# Nanobody design against geranylgeranyl transferase type-2 subunit alpha

The starting design was a nanobody (VHH) modelled against the helices of geranylgeranyl transferase type-2 subunit alpha from Anisodus, of which the target sequence may be a single domain. The structures and binding outcomes described here all came from computation, not measurement.

Target sequence: MHGRPRKAPTSEEQEAYAIKASKLRSLQSQFLQFHHSNIYTREVLDVSAKLLESNPEYYTAWSYRKLVAQHNLNLPEVENNEESIKSILDEEFRLVCYILEEQ

Starting nanobody: QVQLVESGGGLVQAGGSLRLSCAASGFTISNSAVYWYRQAPGKEREWVAAIARNGDNTRYADSVKGRFTISRDNAKNTVYLQMNSLKPEDTAVYYCNVREYDGYYYYPQYWGQGTQVTVSA

Residues are numbered sequentially along each chain, without an antibody numbering scheme. The binder surrounded target F93 with A33 and Y35 from CDR1 and A50, A52, N57 and R59 from CDR2. Y35 and framework W47 also met target L100, and R59 formed a salt bridge with target E101. At the other end of that helix, binder R53 lay against target L89, while binder D56 paired with target K86 but sat near the like charge of D90. In CDR3, Y101 covered target L73 and L89, and Y104, Y105 and Y106 gathered around target W62.

Each step made one or more swaps in the template, meaning the best design so far, and was compared with it.

Step 1. Think of R53->Y as an upgrade to predicted binding. The CDR2 arginine had rested on target L89 alone, whereas the tyrosine lay against both L89 and K86. Binder D56 also settled against K86 and was no longer close to target D90. An aromatic ring can cover a leucine and the hydrocarbon stem of a lysine without adding positive charge, which may explain the gain. This variant became the template.

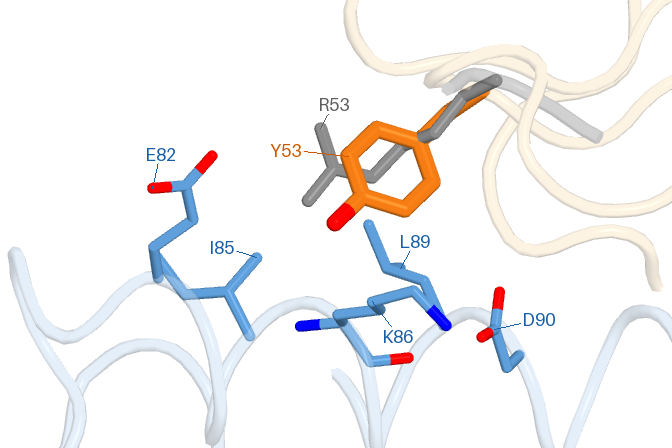
R53->Y beside target K86, L89 and D90, with the old side chain in gray, the new one in orange and target residues in blue. The close-ups each come from a single predicted structure, whose polar contacts are dashed; a bond that most other predictions lack is treated as absent in the text.

Step 2. Carrying A52->I and R59->Y, the binder formed a predicted interaction far weaker than the template's. It could not be placed reliably on the target. Both original residues had touched target F93, and R59 had also met C97 and paired with E101. Isoleucine may have crowded F93, and tyrosine cannot form a salt bridge, but this step did not separate those effects. Both swaps were dropped.

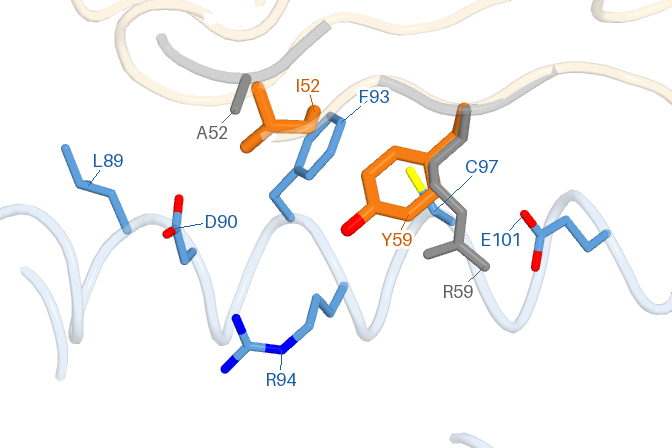
A52->I and R59->Y laid onto the template's pose, near target F93, C97 and E101.

Step 3. All told, the A50->L variant was predicted to bind the target much more weakly. The small CDR2 alanine had sat directly against target F93, and with leucine there no dependable pose emerged. Leucine suits an aromatic partner chemically, so the likely problem was a lack of room. A50 stayed.

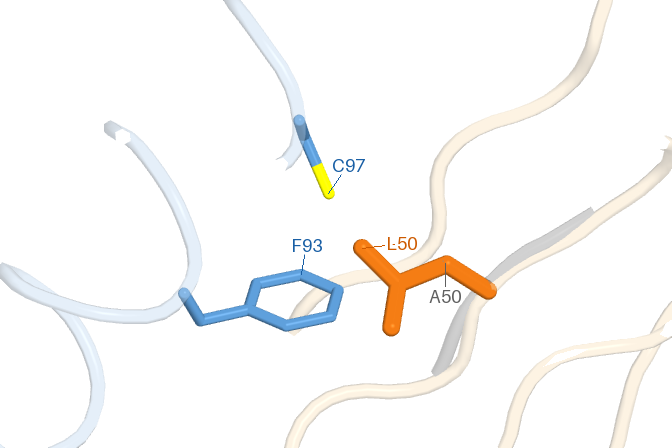
A50->L laid onto the template's pose, beside target F93 and C97.

Step 4. In the variant with Y53->R and Y104->H, predicted recognition of the target was far poorer. Its position on the target was uncertain. The first swap undid step 1. The second replaced a CDR3 tyrosine that had lain against target W62, I99 and L100 and hydrogen-bonded to target Q103. Histidine is smaller and more polar and may have filled that site badly, though it was never tried with Y53 in place. The template was unchanged.

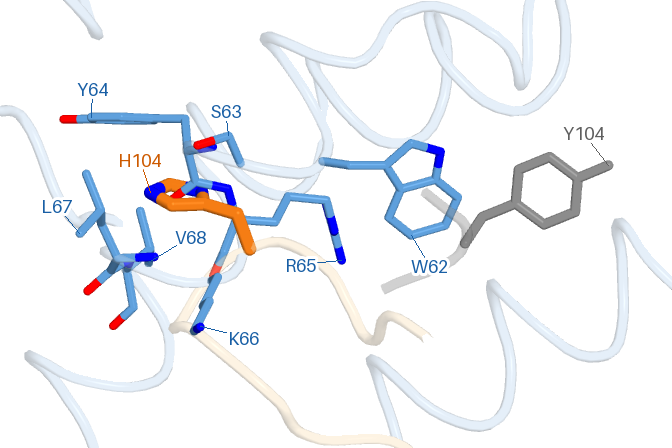
Y104->H laid onto the template's pose, near target W62, R65 and K66.

Step 5. Think of Y35->N with A52->G as a major downgrade to predicted binding. Binder Y35 had covered target V96 and L100, and A52 had offered its methyl group to target F93. Both swaps removed nonpolar surface from the middle of the interface, a plausible reason why the model found no convincing pose. Neither was kept.

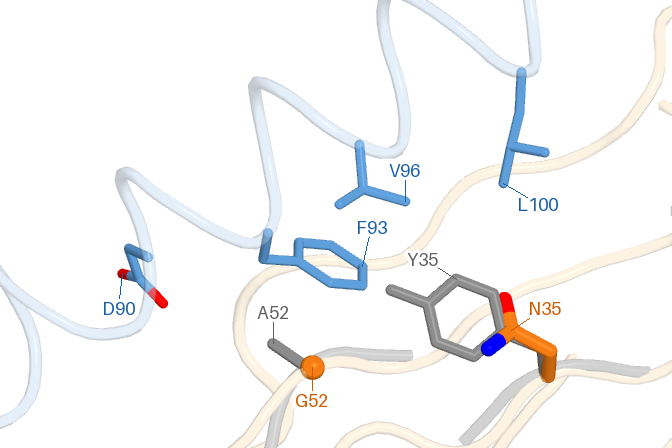
Y35->N and A52->G laid onto the template's pose, near target F93, V96 and L100.

Step 6. With Y35->N alone, the modelled interaction was far weaker than the template's. Again the binder had no reliable placement, so this swap was enough to reproduce the loss in step 5, leaving the effect of glycine at 52 unknown. A short, polar asparagine probably could not replace the ring over target V96 and L100. Y35 stayed.

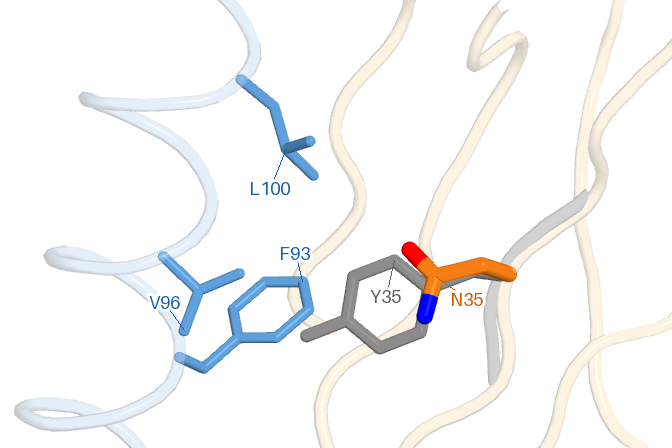
Y35->N laid onto the template's pose, beside target F93, V96 and L100.

Step 7. Overall, the variant with A33->V and Y106->S was expected to bind more weakly. Valine still touched target F93, as alanine had. Serine, however, made no lasting contact where the tyrosine had lain against target Y59 and W62, and binder Y101 lost target L73. The missing aromatic contacts could have contributed, but the cost could not be assigned to one swap. Both were discarded.

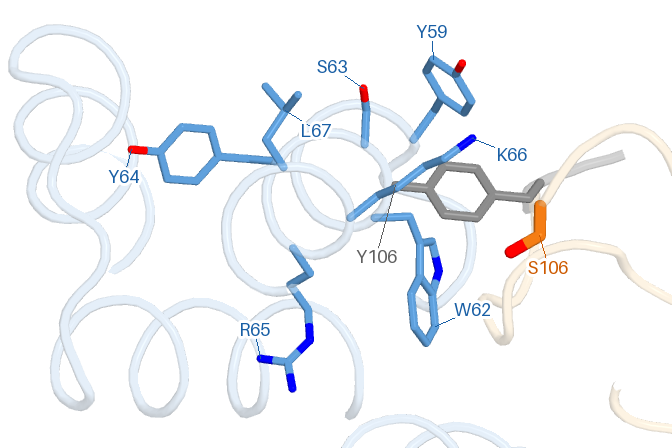
Y106->S near target Y59 and W62.

Step 8. In the variant with R59->Y and Y101->L, modelled recognition was poorer. The new tyrosine at 59 kept target F93 and C97 but gave up the salt bridge to target E101. The leucine at binder position 101 held target L89 but no longer reached L73. Elsewhere, binder Y35 gained target F93 and binder Y104 lost target I99. Each swap thus preserved only part of the old residue's role, and either may have mattered. The template stood.

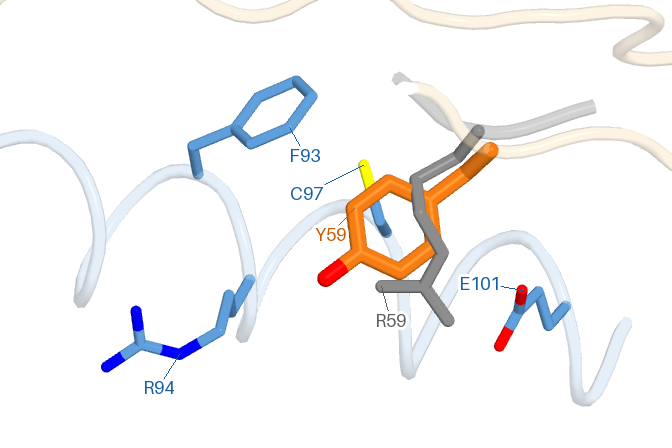
R59->Y beside target F93, C97 and E101.

Step 9. Think of A33->V by itself as a steep downgrade to predicted binding. Alanine had fitted against target F93, but this variant had no trustworthy pose. A branched side chain may be awkward there. Yet the same valine had touched F93 in step 7, with a smaller overall loss, so a simple clash does not explain both results. A33 was retained.

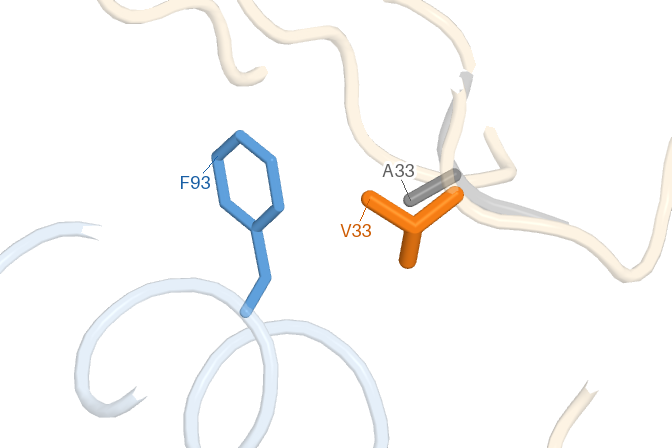
A33->V beside target F93.

Step 10. Carrying Y53->G and Y106->W, the binder made a weaker predicted interaction than the template did. Glycine lost the contacts with target K86 and L89, while tryptophan only grazed target K66 in place of the tyrosine's contacts with Y59 and W62. The pose shifted, bringing binder Y35, Y37 and R99 onto target F93, L100 and V96, respectively. Binder D56 lost its packing against K86, and Y104 left target W62 and I99. The new contacts apparently did not repay the losses, and neither swap was kept.

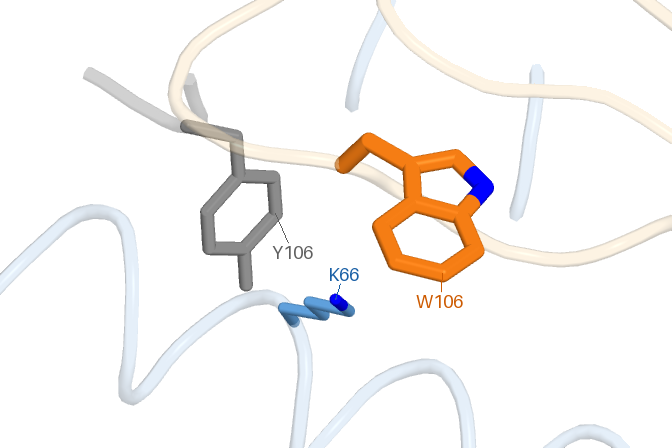
Y106->W near target K66, with the old binder laid onto the new pose.

Step 11. All told, the variant with G103->K and P108->N was predicted to bind more strongly. Neither new CDR3 residue touched the target consistently; G103 had only brushed target W62 and V96, and P108 had made no stable contact. The pose shifted, however. Binder Y35 and Y53 gained target F93, and Y101 gained target A69, while Y53 and D56 stopped packing against target K86 and Y104 left target W62. Glycine and proline strongly influence backbone shape, so replacing them may have reshaped the loop, though neither swap could be credited alone. This became the template, with binder Y105 now against target Q70 and L73.

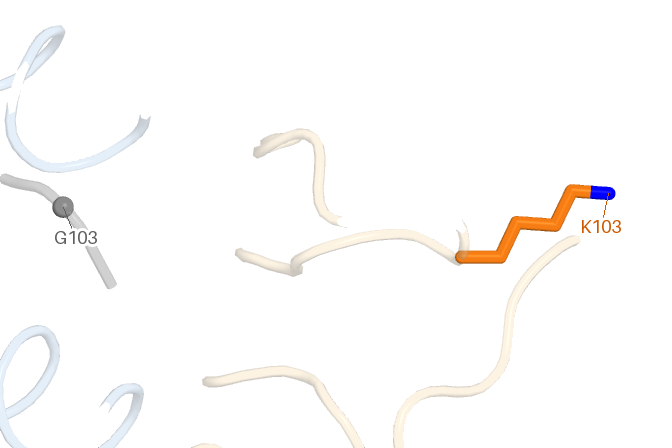
G103->K with the old binder laid onto the new pose, and no target residue close enough to draw.

Step 12. In the D102->T variant, predicted recognition was much poorer. Neither side chain had a lasting contact with the target, but the neighbouring residues were affected: binder Y101 lost target A69, and Y105 lost target Q70 and L73. The aspartate may have helped hold CDR3 in a shape that presented those rings, although the contacts did not show how. D102 stayed.

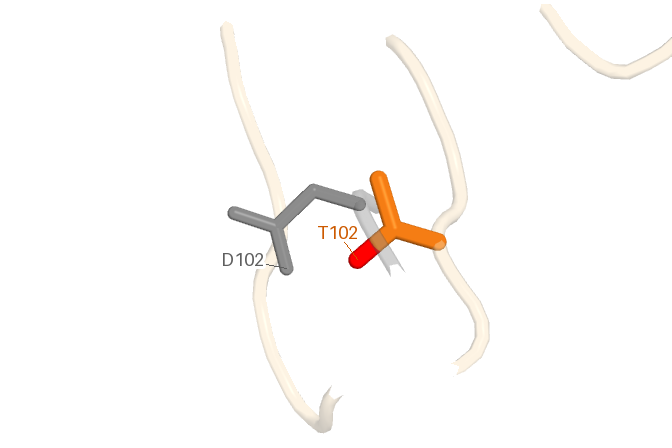
D102->T, with no target residue close enough to draw.

Step 13. Think of Y105->L as a large downgrade to modelled binding. Leucine touched the same target residues as tyrosine, Q70 and L73. Elsewhere, binder Y53 lost target F93 and Y106 lost target Q70, while Y101 gained target K66. The broad ring may have supported the surrounding interface better, but the local contacts did not account for the size of the loss. The swap was dropped.

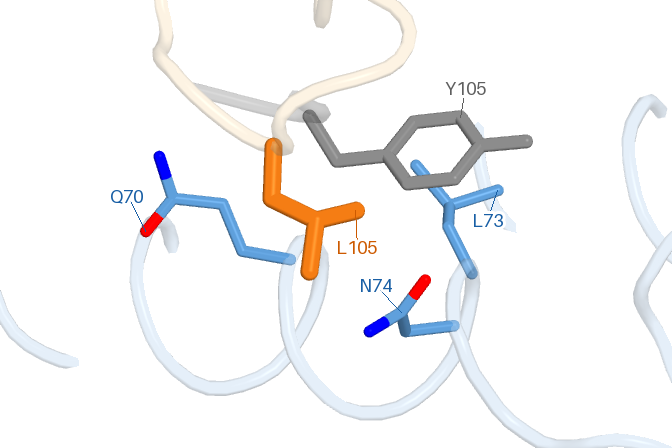
Y105->L beside target Q70, L73 and N74.

Step 14. With Y101->A and D102->T, the computed interaction was far weaker than the template's. The tyrosine had spanned target A69, L73 and L89, of which alanine reached only L89, and threonine just skimmed L73. Binder K103 gained a backbone hydrogen bond to target N74, but Y53 lost target F93. Removing a ring that bridged the helices was plausibly costly, though D102->T had already caused a large loss alone. Both swaps were set aside.

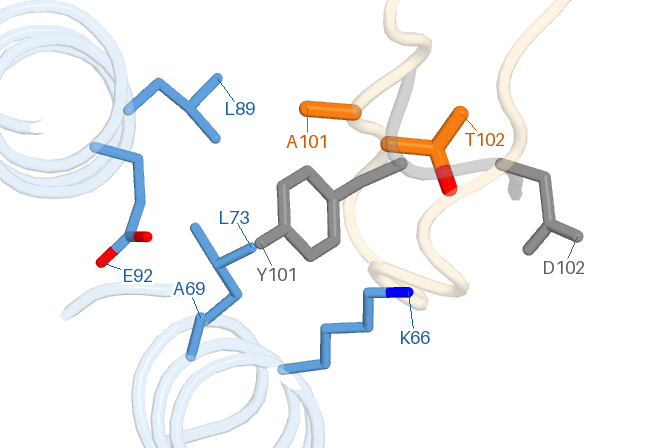
Y101->A and D102->T near target A69, L73 and L89.

Step 15. Overall, the variant with D102->T and K103->G was expected to bind much more weakly. Neither position held a steady target contact before or after. As in step 12, binder Y101 lost target A69 and Y105 lost target Q70 and L73. Restoring glycine therefore did not rescue the threonine variant, and the value of K103 itself remained unresolved. The template did not change.

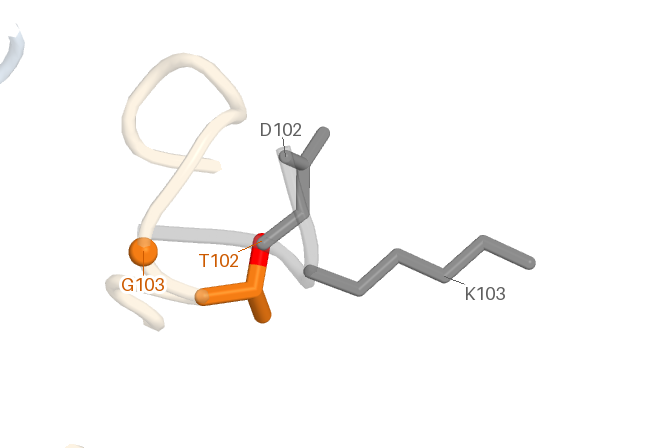
D102->T and K103->G, with no target residue close enough to draw.

Step 16. In the variant with D102->T and Y105->L, predicted recognition was poorer. Both new residues only grazed target Q70, where Y105 had rested against Q70 and L73, and binder Y37 picked up target L100. The loss was milder than with either swap alone, which the contacts did not clearly explain. Neither was carried forward.

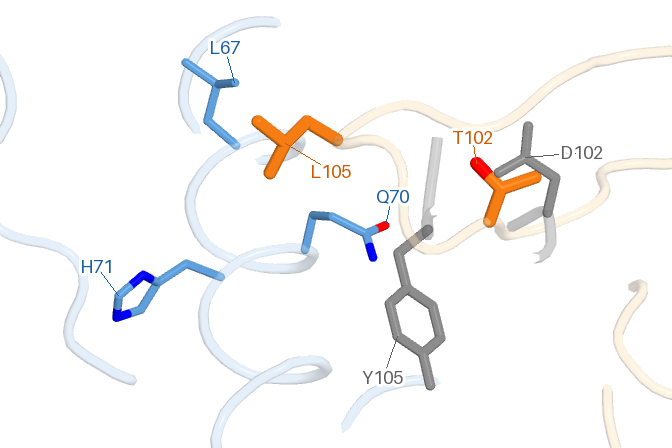
Y105->L and D102->T near target L67, Q70 and H71, with the old binder laid onto the new pose.

Step 17. Think of Y104->G as a downgrade to predicted binding. In this template the tyrosine only brushed target Q70 and N74, and glycine made no regular contact. Binder Y105 and Y106 also lost Q70, and Y53 lost target F93. These wider changes suggest that glycine loosened the loop or removed support for its other rings. Y104 stayed.

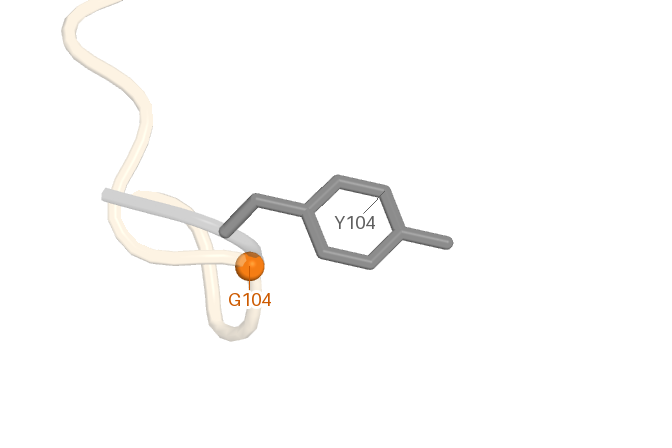
Y104->G, with no target residue close enough to draw.

Step 18. Carrying D102->T and Y104->G, the binder formed a predicted interaction much weaker than the template's. Threonine stayed clear of the target, and glycine kept only a faint touch on target N74. Binder Y105 gained a backbone hydrogen bond to target Q70 but lost its packing against L73. Each swap had been unfavorable alone, and the new bond evidently did not compensate. Both were dropped.

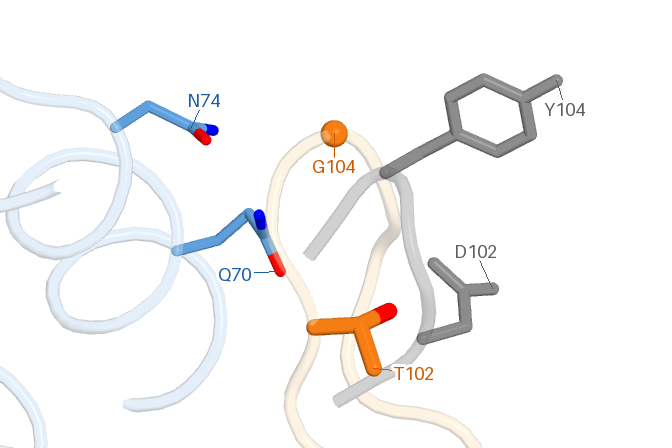
Y104->G and D102->T near target Q70 and N74.

The best design overall came from step 11 and carried R53->Y, G103->K and P108->N. It was predicted to bind far better than the starting design, and its interface was modelled with confidence.

Final nanobody: QVQLVESGGGLVQAGGSLRLSCAASGFTISNSAVYWYRQAPGKEREWVAAIAYNGDNTRYADSVKGRFTISRDNAKNTVYLQMNSLKPEDTAVYYCNVREYDKYYYYNQYWGQGTQVTVSA

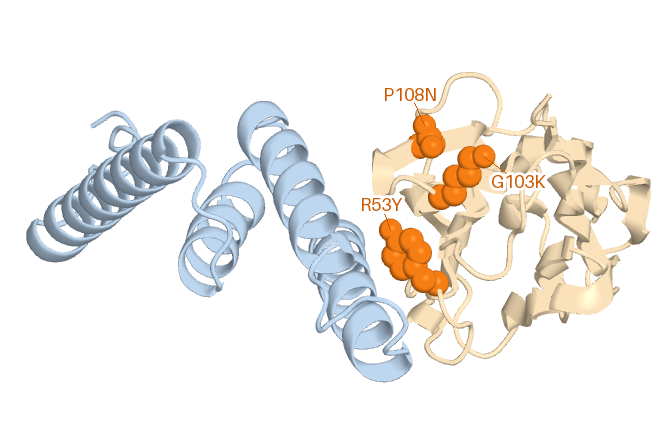
The whole final complex, with the target in pale blue, the binder in pale orange and side chains that differ from the start as orange spheres.

The predictions favor a binder that fits closely around target F93. That meant small alanines at binder positions 33, 50 and 52, with N57 alongside, a tyrosine at 35 covering target F93, V96 and L100, and a tyrosine at 53 covering L89 and F93. Framework W47 met target L100 and E101, and R59 supplied a positive partner for E101, although R59 and A52 were only ever changed together with other residues.

In CDR3, the predictions favor aromatic rings along the neighbouring helix: binder Y101 across target A69, L73 and L89, Y105 against Q70 and L73, Y106 against Q70, and Y107 against K66. They also favor keeping D102, Y104 and the K103 and N108 pair, which touched the target little or not at all and may act through loop shape. The changes they argue against are added bulk at 33 or 50, a short polar residue at 35, threonine at 102, and removal of the rings at 104 or 105.